User: What is the target, and where does the antibody sit on it?

Expert: It is a MarR-family DNA-binding transcriptional regulator from Bacillota, possibly just one domain of it. The site combines a helical stretch, rich in charged side chains, with a neighbouring loop.

User: Here is the target sequence: MDRKEEFYDLMNIIYDVSDKISSYEKNPRTYGTDDLLHMIEAHTIEIIGNNKEITSSEIAKKMYKTKGAVSQTIDKLIQKGLVVKNSHPKDNRKFILELTENGKIVFGHHRRKDETAFDRYLDRLEEYSDEDFKNCKDILCKIFKLNT

And here is the starting antibody Fv: VH: QVQLQQSDAELVKPGASVKISCKASGYTLDDYEMHWVKQKPEQGLEWIGYIYLGDGSTKYNEKFKGKATLTADKSSSTAYMQLNSLTSEDSAVYFCKMEERQYWGQGTTLTVSS VL: DIVMTQSQKFMSTSLGNRVSVTCKASQNVLVNVAWFQQKPGQSPKTLIYSAFIRKSGVPDRFTGSGSGTDFTLTINNVQSEDLAEYFCQQDLSTPETFGGGTKLEIK

Folding the sequences together gives this model.
């Protein structure tokens, strides 16, 4: 099989994965509280929980989303009592986002779902090396012009 | 309301196998983990593993690999744990636990006796 | 493996007192800690999950606190029915691990 056909097979798999992810995102879930959250809401909480003093602009960059889309997600999370806005400690023109106690519960449960799912995936991938994962990541980032 | 009903106590001989069931009721989703825990008298709780009902994936504590096999029947919301090559060290109470709702089964006492 | 340590195996108290059961994780477990009560011959009963959340039907004299590595179950106004063993568990990472337990005695 030539290089171009192998690459086309790779791209078809990427398209199938994209379809599966889109289908998953349509089904909101709970994460330790009674709040129903879509995938984008849960991932936004993950980013806030992993990054001290993060702004909505920084979230938008990390998620490859517009500022408007992220602002709508943040407003929903604030309405649900999961996120609060505070003044930036070093630049009062900016607001930072922080998790409430309920937001931390969502963060912990989302982390757990990811860790357990990823552990199951890693068990299936025992034959692949860390370098294989690195190479796969490098290829995807070059194709889609992503920053790691 | 979630309820976890485990199968009855078992008395078995060394070398045999046993299969313990845990039926979930009052919960209709299959996107949950059923965990299994071992408790011997005057000892702590030991995590055995779980089965994820969404795709049948399992994860085991290394201590129990080869000893325990976890399966599930989604249509009946029933999880199973099979214990193989039984010895007296396997005599314990075994609990199922639904992770998402923090419910415990009533326990199944296993006695391995010559 | 994440080790959950309950340094006190036994605690003794009187009715109406406040008691605190502690649990330390060997590494950061966020808020992913549950507390269980177990009476002799019974299955464990979840009191607290996500470090803070009382399970439905659990009296409000039971409270949970902590995050990261240090966790506390506090029992206010201890009652005779609180005579039990108390376990913590981290449920962030597999293998999920339990503390060794703390037996509460009432004088």
């Amino acid at each position: 099989m030539d290089r171009k056909e192998e690459f086309y097979d790779l791209m078809n798999i990427i398209y199938d994965v994209s379809d599966k992810i889109s289908s998953y995102e349509k089904n909101p879930r709970t994460y330790g509280t009674d709040d129903l959250l879509h995938m984008i809401e849960a991932h936004t909480i993950e980013i806030i929980g992993n990054n001290k003093e993060i702004t909505s602009s920084e979230i938008a960059k990390k998620m490859y989303k517009t500022k408007g889309a992220v602002s709508q997600t943040i407003d929903k999370l604030i309405q649900k009592g999961l996120v609060v806005k505070n003044s930036h400690p070093k630049d009062n023109r900016k607001f930072i986002l922080e998790l409430t106690e309920n937001g931390k519960i969502v963060f912990g449960h989302h982390r757990r779902k990811d860790e357990t799912a990823f552990d199951r995936y890693l068990d299936r991938l025992e034959e692949y090396s860390d370098e294989d994962f690195k190479n796969c990541k490098d290829i995807l980032c070059k194709i889609f012009k992503l920053n790691t | 309301q979630v309820q976890l009903q485990q199968s009855d106590a078992e008395l078995v001989k060394p070398g045999a196998s046993v299969k313990i069931s845990c039926k979930a009721s009052g919960y209709t989703l299959d996107d949950y983990e059923m965990h299994w825990v071992k408790q011997k008298p005057e000892q702590g709780l030991e995590w055995i593993g779980y089965i994820y009902l969404g795709d049948g994936s399992t994860k085991y504590n290394e201590k129990f690999k080869g000893k325990a096999t976890l399966t599930a029947d989604k249509s009946s919301s029933t999880a199973y744990m099979q214990l193989n090559s039984l010895t007296s060290e396997d005599s314990a109470v075994y609990f199922c636990k639904m992770e998402e709702r923090q419910y415990w089964g009533q326990g199944t006492t296993l006695t391995v006796s010559s | 493996d994440i080790v959950m340590t309950q340094s006190q195996k036994f605690m003794s108290t009187s009715l109406g007192n406040r008691v605190s059961v502690t649990c330390k994780a060997s590494q950061n477990v966020l808020v992913n800690v549950a507390w269980f009560q177990q009476k002799p011959g019974q299955s464990p009963k979840t009191l607290i999950y996500s470090a803070f959340i009382r399970k439905s039907g659990v009296p409000d004299r039971f409270t949970g606190s902590g995050s990261g590595t240090d966790f506390t179950l506090t029992i206010n106004n201890v009652q005779s029915e609180d005579l039990a063993e108390y376990f913590c568990q981290q449920d962030l990472s597999t293998p999920e691990t339990f503390g060794g337990g703390t037996k509460l005695e009432i004088k």

How should I read the positions and results?

Expert: H: and L: mark the antibody's heavy and light chains, each numbered sequentially rather than by an antibody scheme. Target residues have no prefix: the loop spans R29 to D34, and the helical part lies between E101 and R124. All structures and outcomes here come from computation rather than experiment. Each variant is compared with the reference, the best design up to that point.

User: What does H:Y50→I do?

Expert: The modelled interface is about as good as before, so the starting design remains the reference. In CDR-H2, the tyrosine rests against T116 and hydrogen-bonds to R120, while isoleucine makes no lasting contact. The contacts don't explain why that loss is tolerated.

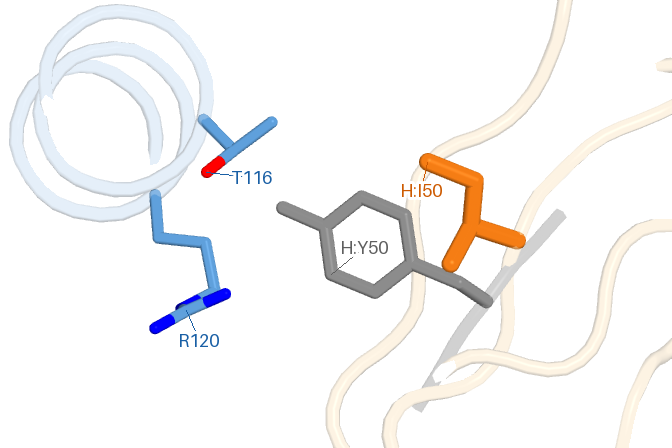
H:Y50→I is shown with target T116 and R120, the old side chain in gray, the new one in orange and target residues in blue. The close-ups each come from a single predicted structure, whose polar contacts are dashed; some don't hold up in repeat predictions, and the text doesn't count them.

User: How about H:K59→R?

Expert: The modelled interface holds level, and lysine stays. This CDR-H2 lysine forms a salt bridge with D123. Arginine bridges to both D119 and D123 and lies against D119, but its broader reach brings no clear benefit. Either positive side chain seems to suit this acidic patch.

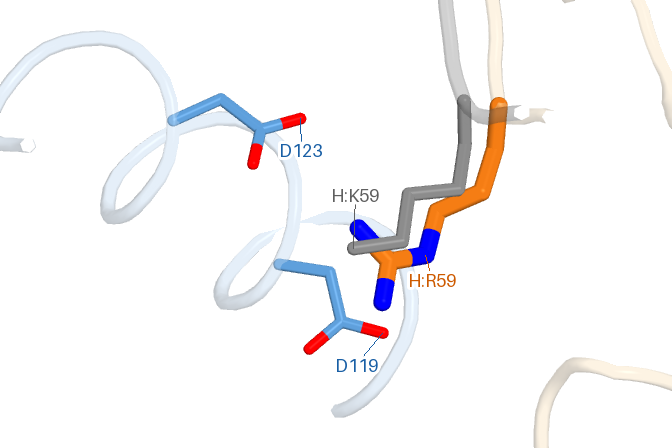
H:K59→R is shown beside target D119 and D123.

User: What happens with L:S50→T?

Expert: The modelled interface deteriorates, and the swap is dropped. The CDR-L2 serine sits against I105 and hydrogen-bonds to H109. Threonine keeps a hydroxyl but adds a methyl group, which might crowd this spot. That is a guess, since the variant's predicted placement is too uncertain to read contacts from.

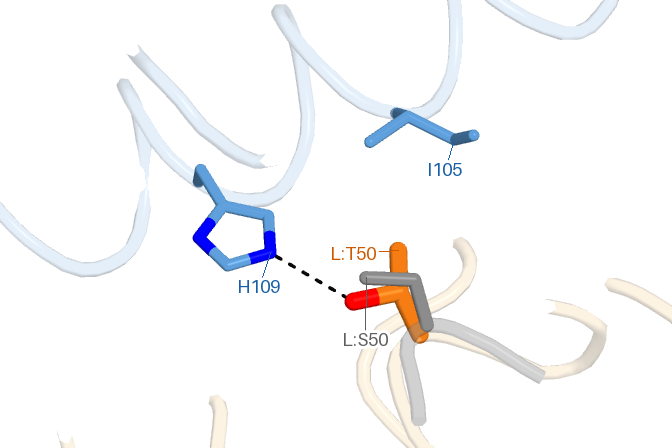
L:S50→T appears with target I105 and H109.

User: And L:N32→V?

Expert: The modelled interface improves, making this variant the reference. In CDR-L1, asparagine touches G108 and hydrogen-bonds to its backbone; valine keeps only the packing. Glycine leaves the helix surface exposed, which may suit a compact nonpolar neighbour. Elsewhere, L:L30 reaches G108, L:I53 meets T33 and H:R101 forms a salt bridge with D34, while L:L92 leaves R111.

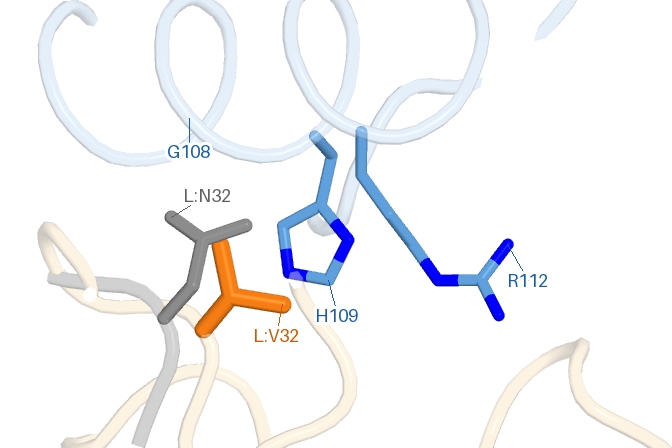
L:N32→V is drawn with target G108, H109 and R112.

User: What comes of H:E100→Q?

Expert: There is little change in the modelled interface, so glutamate stays. This CDR-H3 residue only grazes T30, and glutamine has no consistent partner, although H:D31 gains a salt bridge with K113. The charge at H:E100 appears to contribute little in this reference.

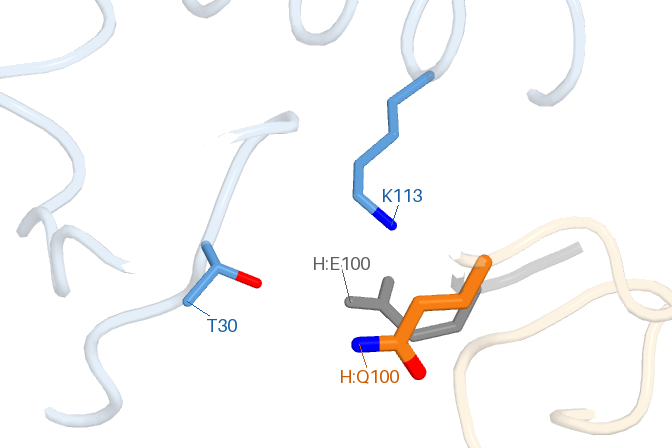
H:E100→Q is shown with target T30 and K113.

User: How does L:E96→W fare?

Expert: It makes the modelled interface deteriorate and is not kept. The CDR-L3 glutamate forms a salt bridge with R112, whereas tryptophan only leans on it. The H:R101 bridge to D34 also goes, despite new packing of H:K59 against D119 and L:L92 against R111. Lost charge, added bulk or both could be responsible.

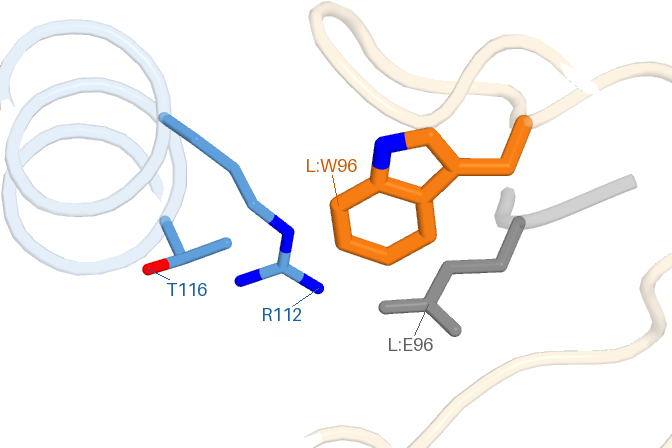
L:E96→W appears beside target R112 and T116.

User: What about L:V31→M?

Expert: With this swap the modelled interface improves, and it joins L:N32→V in the reference. Both side chains contact I105 from CDR-L1, but the longer, flexible methionine may fit that nonpolar surface more comfortably. L:V32 now meets H109, and L:S50 hydrogen-bonds to the backbone of G32. The L:E96 salt bridge with R112 disappears, suggesting that this particular pairing is dispensable.

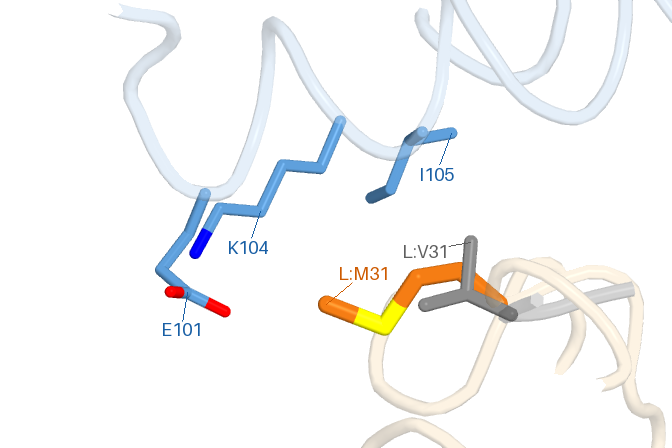
L:V31→M is drawn with target E101, K104 and I105.

User: What is the effect of H:S57→Y?

Expert: The modelled interface comes out about even, and serine stays. Serine touches R120 from CDR-H2; tyrosine keeps that contact and adds packing and a hydrogen bond with D123. R120 gains a salt bridge with H:D55 but loses its bridge to H:E33 and its hydrogen bond to H:Y50. H:E33 also loses its hydrogen bond to T116. The gains and losses plausibly cancel.

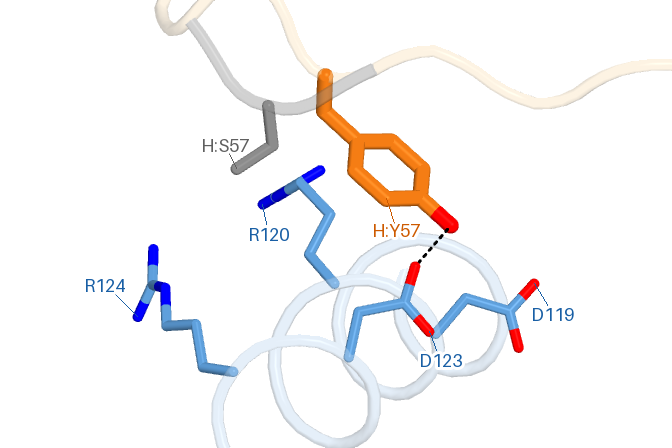
H:S57→Y is shown among target D119, R120, D123 and R124.

User: And H:S57→N?

Expert: Here the modelled interface deteriorates, so serine is retained. Asparagine still lies against R120. As with tyrosine, H:D55 picks up R120 while H:E33 loses its bonds to R120 and T116. However, asparagine offers no D123 contact in return, and the H:D31 salt bridge with R29 breaks too, which may explain the difference.

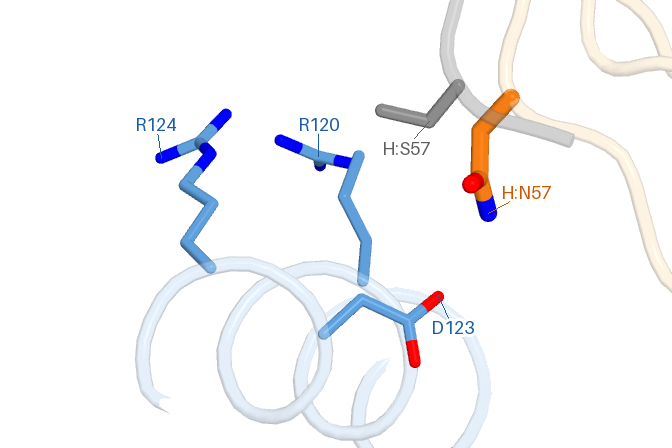
H:S57→N appears with target R120, D123 and R124.

User: Where does H:Y52→R lead?

Expert: The modelled interface deteriorates, and the reference stands. The CDR-H2 tyrosine rests against R120, and arginine puts a second positive charge beside it, so repulsion is a likely cause. H:E33 loses its bonds to T116 and R120, and H:D31 its bridge to R29, although L:E96 pairs with R112 again.

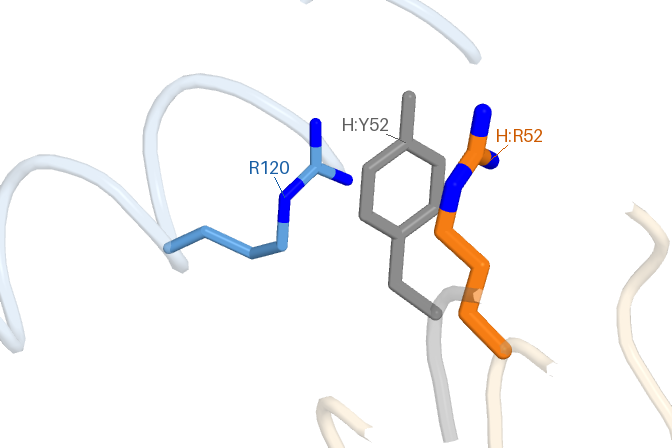
H:Y52→R is drawn beside target R120.

User: How does H:R101→M turn out?

Expert: It leaves the modelled interface roughly where it is, and arginine stays. The CDR-H3 salt bridge to D34 gives way to faint methionine contacts with T30, T33 and D34. Meanwhile, H:D31 gains a backbone hydrogen bond with R29, and H:Y32 settles against R29 and hydrogen-bonds to T30. These other holds on the loop may compensate.

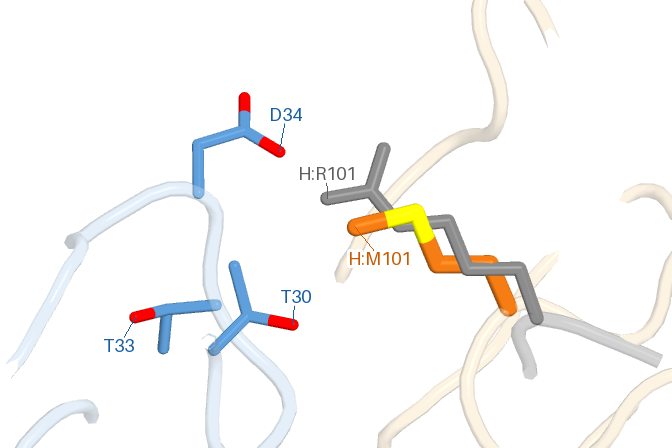
H:R101→M is shown with target T30, T33 and D34.

User: What does H:E33→W do?

Expert: The modelled interface deteriorates sharply, and the swap is discarded. From CDR-H1, glutamate bridges to both R112 and R120 and hydrogen-bonds to T116 between them. Tryptophan merely lies against T116. CDR-H2 suffers too, losing the bonds from H:Y50 to R120, H:D55 to R124 and H:K59 to D123. A large neutral ring probably both removes the charge pairing and displaces its neighbours.

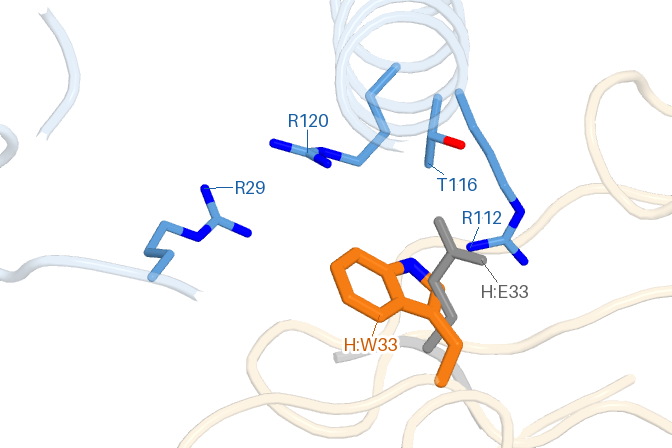
H:E33→W appears with target R29, R112, T116 and R120.

User: How about L:T94→I?

Expert: The modelled interface improves, and the reference takes on this swap. The CDR-L3 threonine, hydrogen-bonded to D119 in the starting design, by now only brushes it. Isoleucine lightly touches T116 and D119, which hardly explains the gain. The benefit may be indirect: H:E33 now packs against T116, H:Y32 meets R29, and H:D31 adds a backbone hydrogen bond with R29.

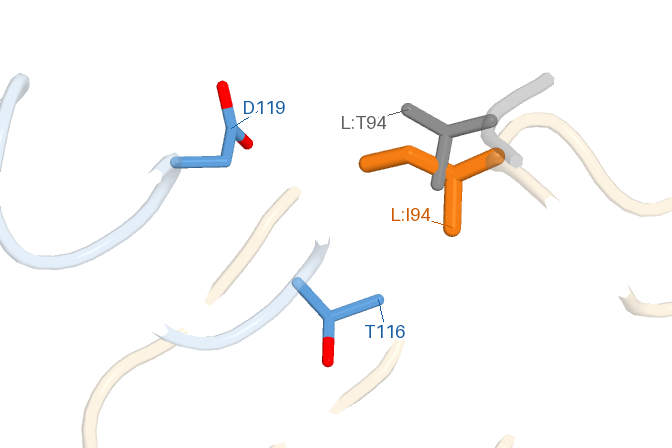
L:T94→I is drawn with target T116 and D119.

User: What happens with H:Y50→L?

Expert: The modelled interface deteriorates severely, so tyrosine stays. Its packing and hydrogen bond with R120 vanish, and leucine finds no stable partner. The recent H:D31 and H:Y32 contacts with R29 go, as does the H:E33 hydrogen bond to T116, though H:D55 gains R120 and L:M31 reaches K104. Isoleucine also loses contact here, yet is tolerated in the starting design, so side-chain shape or the intervening swaps may matter.

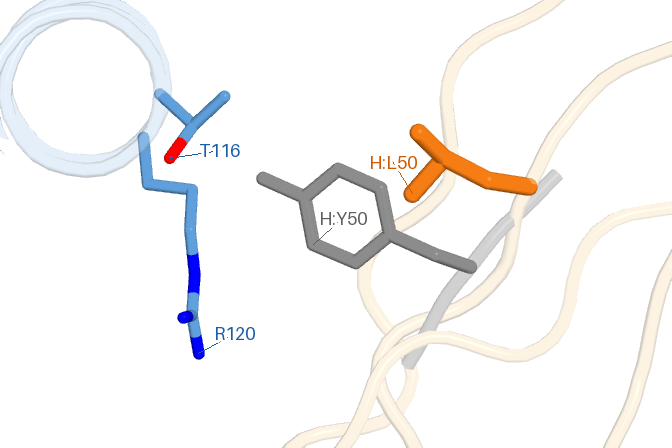
H:Y50→L is shown beside target T116 and R120.

User: And L:S93→R?

Expert: The modelled interface is essentially no better or worse, and serine remains. In CDR-L3 it just skims E115, whereas arginine lies against E115 and forms a salt bridge. The cost of immobilising and desolvating a long charged side chain may offset that attraction.

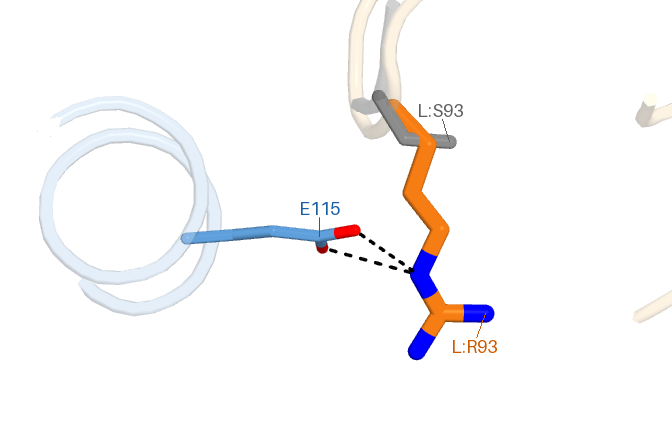
L:S93→R appears with target E115.

User: Which design is best overall?

Expert: It is L:V31→M + L:N32→V + L:T94→I. Its modelled interface improves greatly over the start and is predicted with confidence, though real binding is unknown.

Its sequence is: VH: QVQLQQSDAELVKPGASVKISCKASGYTLDDYEMHWVKQKPEQGLEWIGYIYLGDGSTKYNEKFKGKATLTADKSSSTAYMQLNSLTSEDSAVYFCKMEERQYWGQGTTLTVSS VL: DIVMTQSQKFMSTSLGNRVSVTCKASQNVLMVVAWFQQKPGQSPKTLIYSAFIRKSGVPDRFTGSGSGTDFTLTINNVQSEDLAEYFCQQDLSIPETFGGGTKLEIK

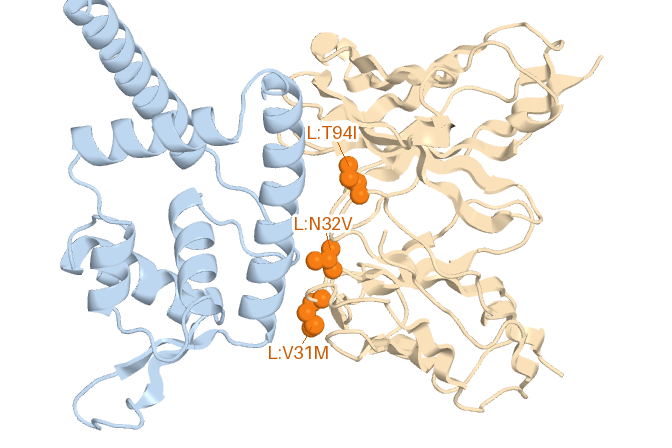
The whole final complex is shown with the target in pale blue, the antibody in pale orange and the side chains from L:V31→M + L:N32→V + L:T94→I as orange spheres.

User: What does this target want from a binder?

Expert: The predictions favor acidic side chains facing its arginines: H:E33 between R112 and R120, H:E99 and L:D91 at R112, and H:D55 at R124. Tyrosines H:Y50 and H:Y52 pack against R120, while a positive residue at H:59 suits D119 and D123. On the loop, the final model pairs H:D31, H:E99 and H:E100 with R29, and H:R101 with D34, although neutral swaps at H:100 and H:101 are tolerated in earlier references.

Around I105 and G108, the predictions favor nonpolar light-chain residues, methionine at L:31 and valine at L:32, alongside a small serine at L:50. Isoleucine is preferred to threonine at L:94 despite scant direct contact.

They disfavor tryptophan in place of the glutamates near R112, a positive charge at H:52, threonine at L:50, asparagine at H:57 and leucine at H:50. Extra salt bridges alone bring no clear predicted gain; the favored swaps add modest nonpolar side chains while keeping H:E33 paired with both arginines.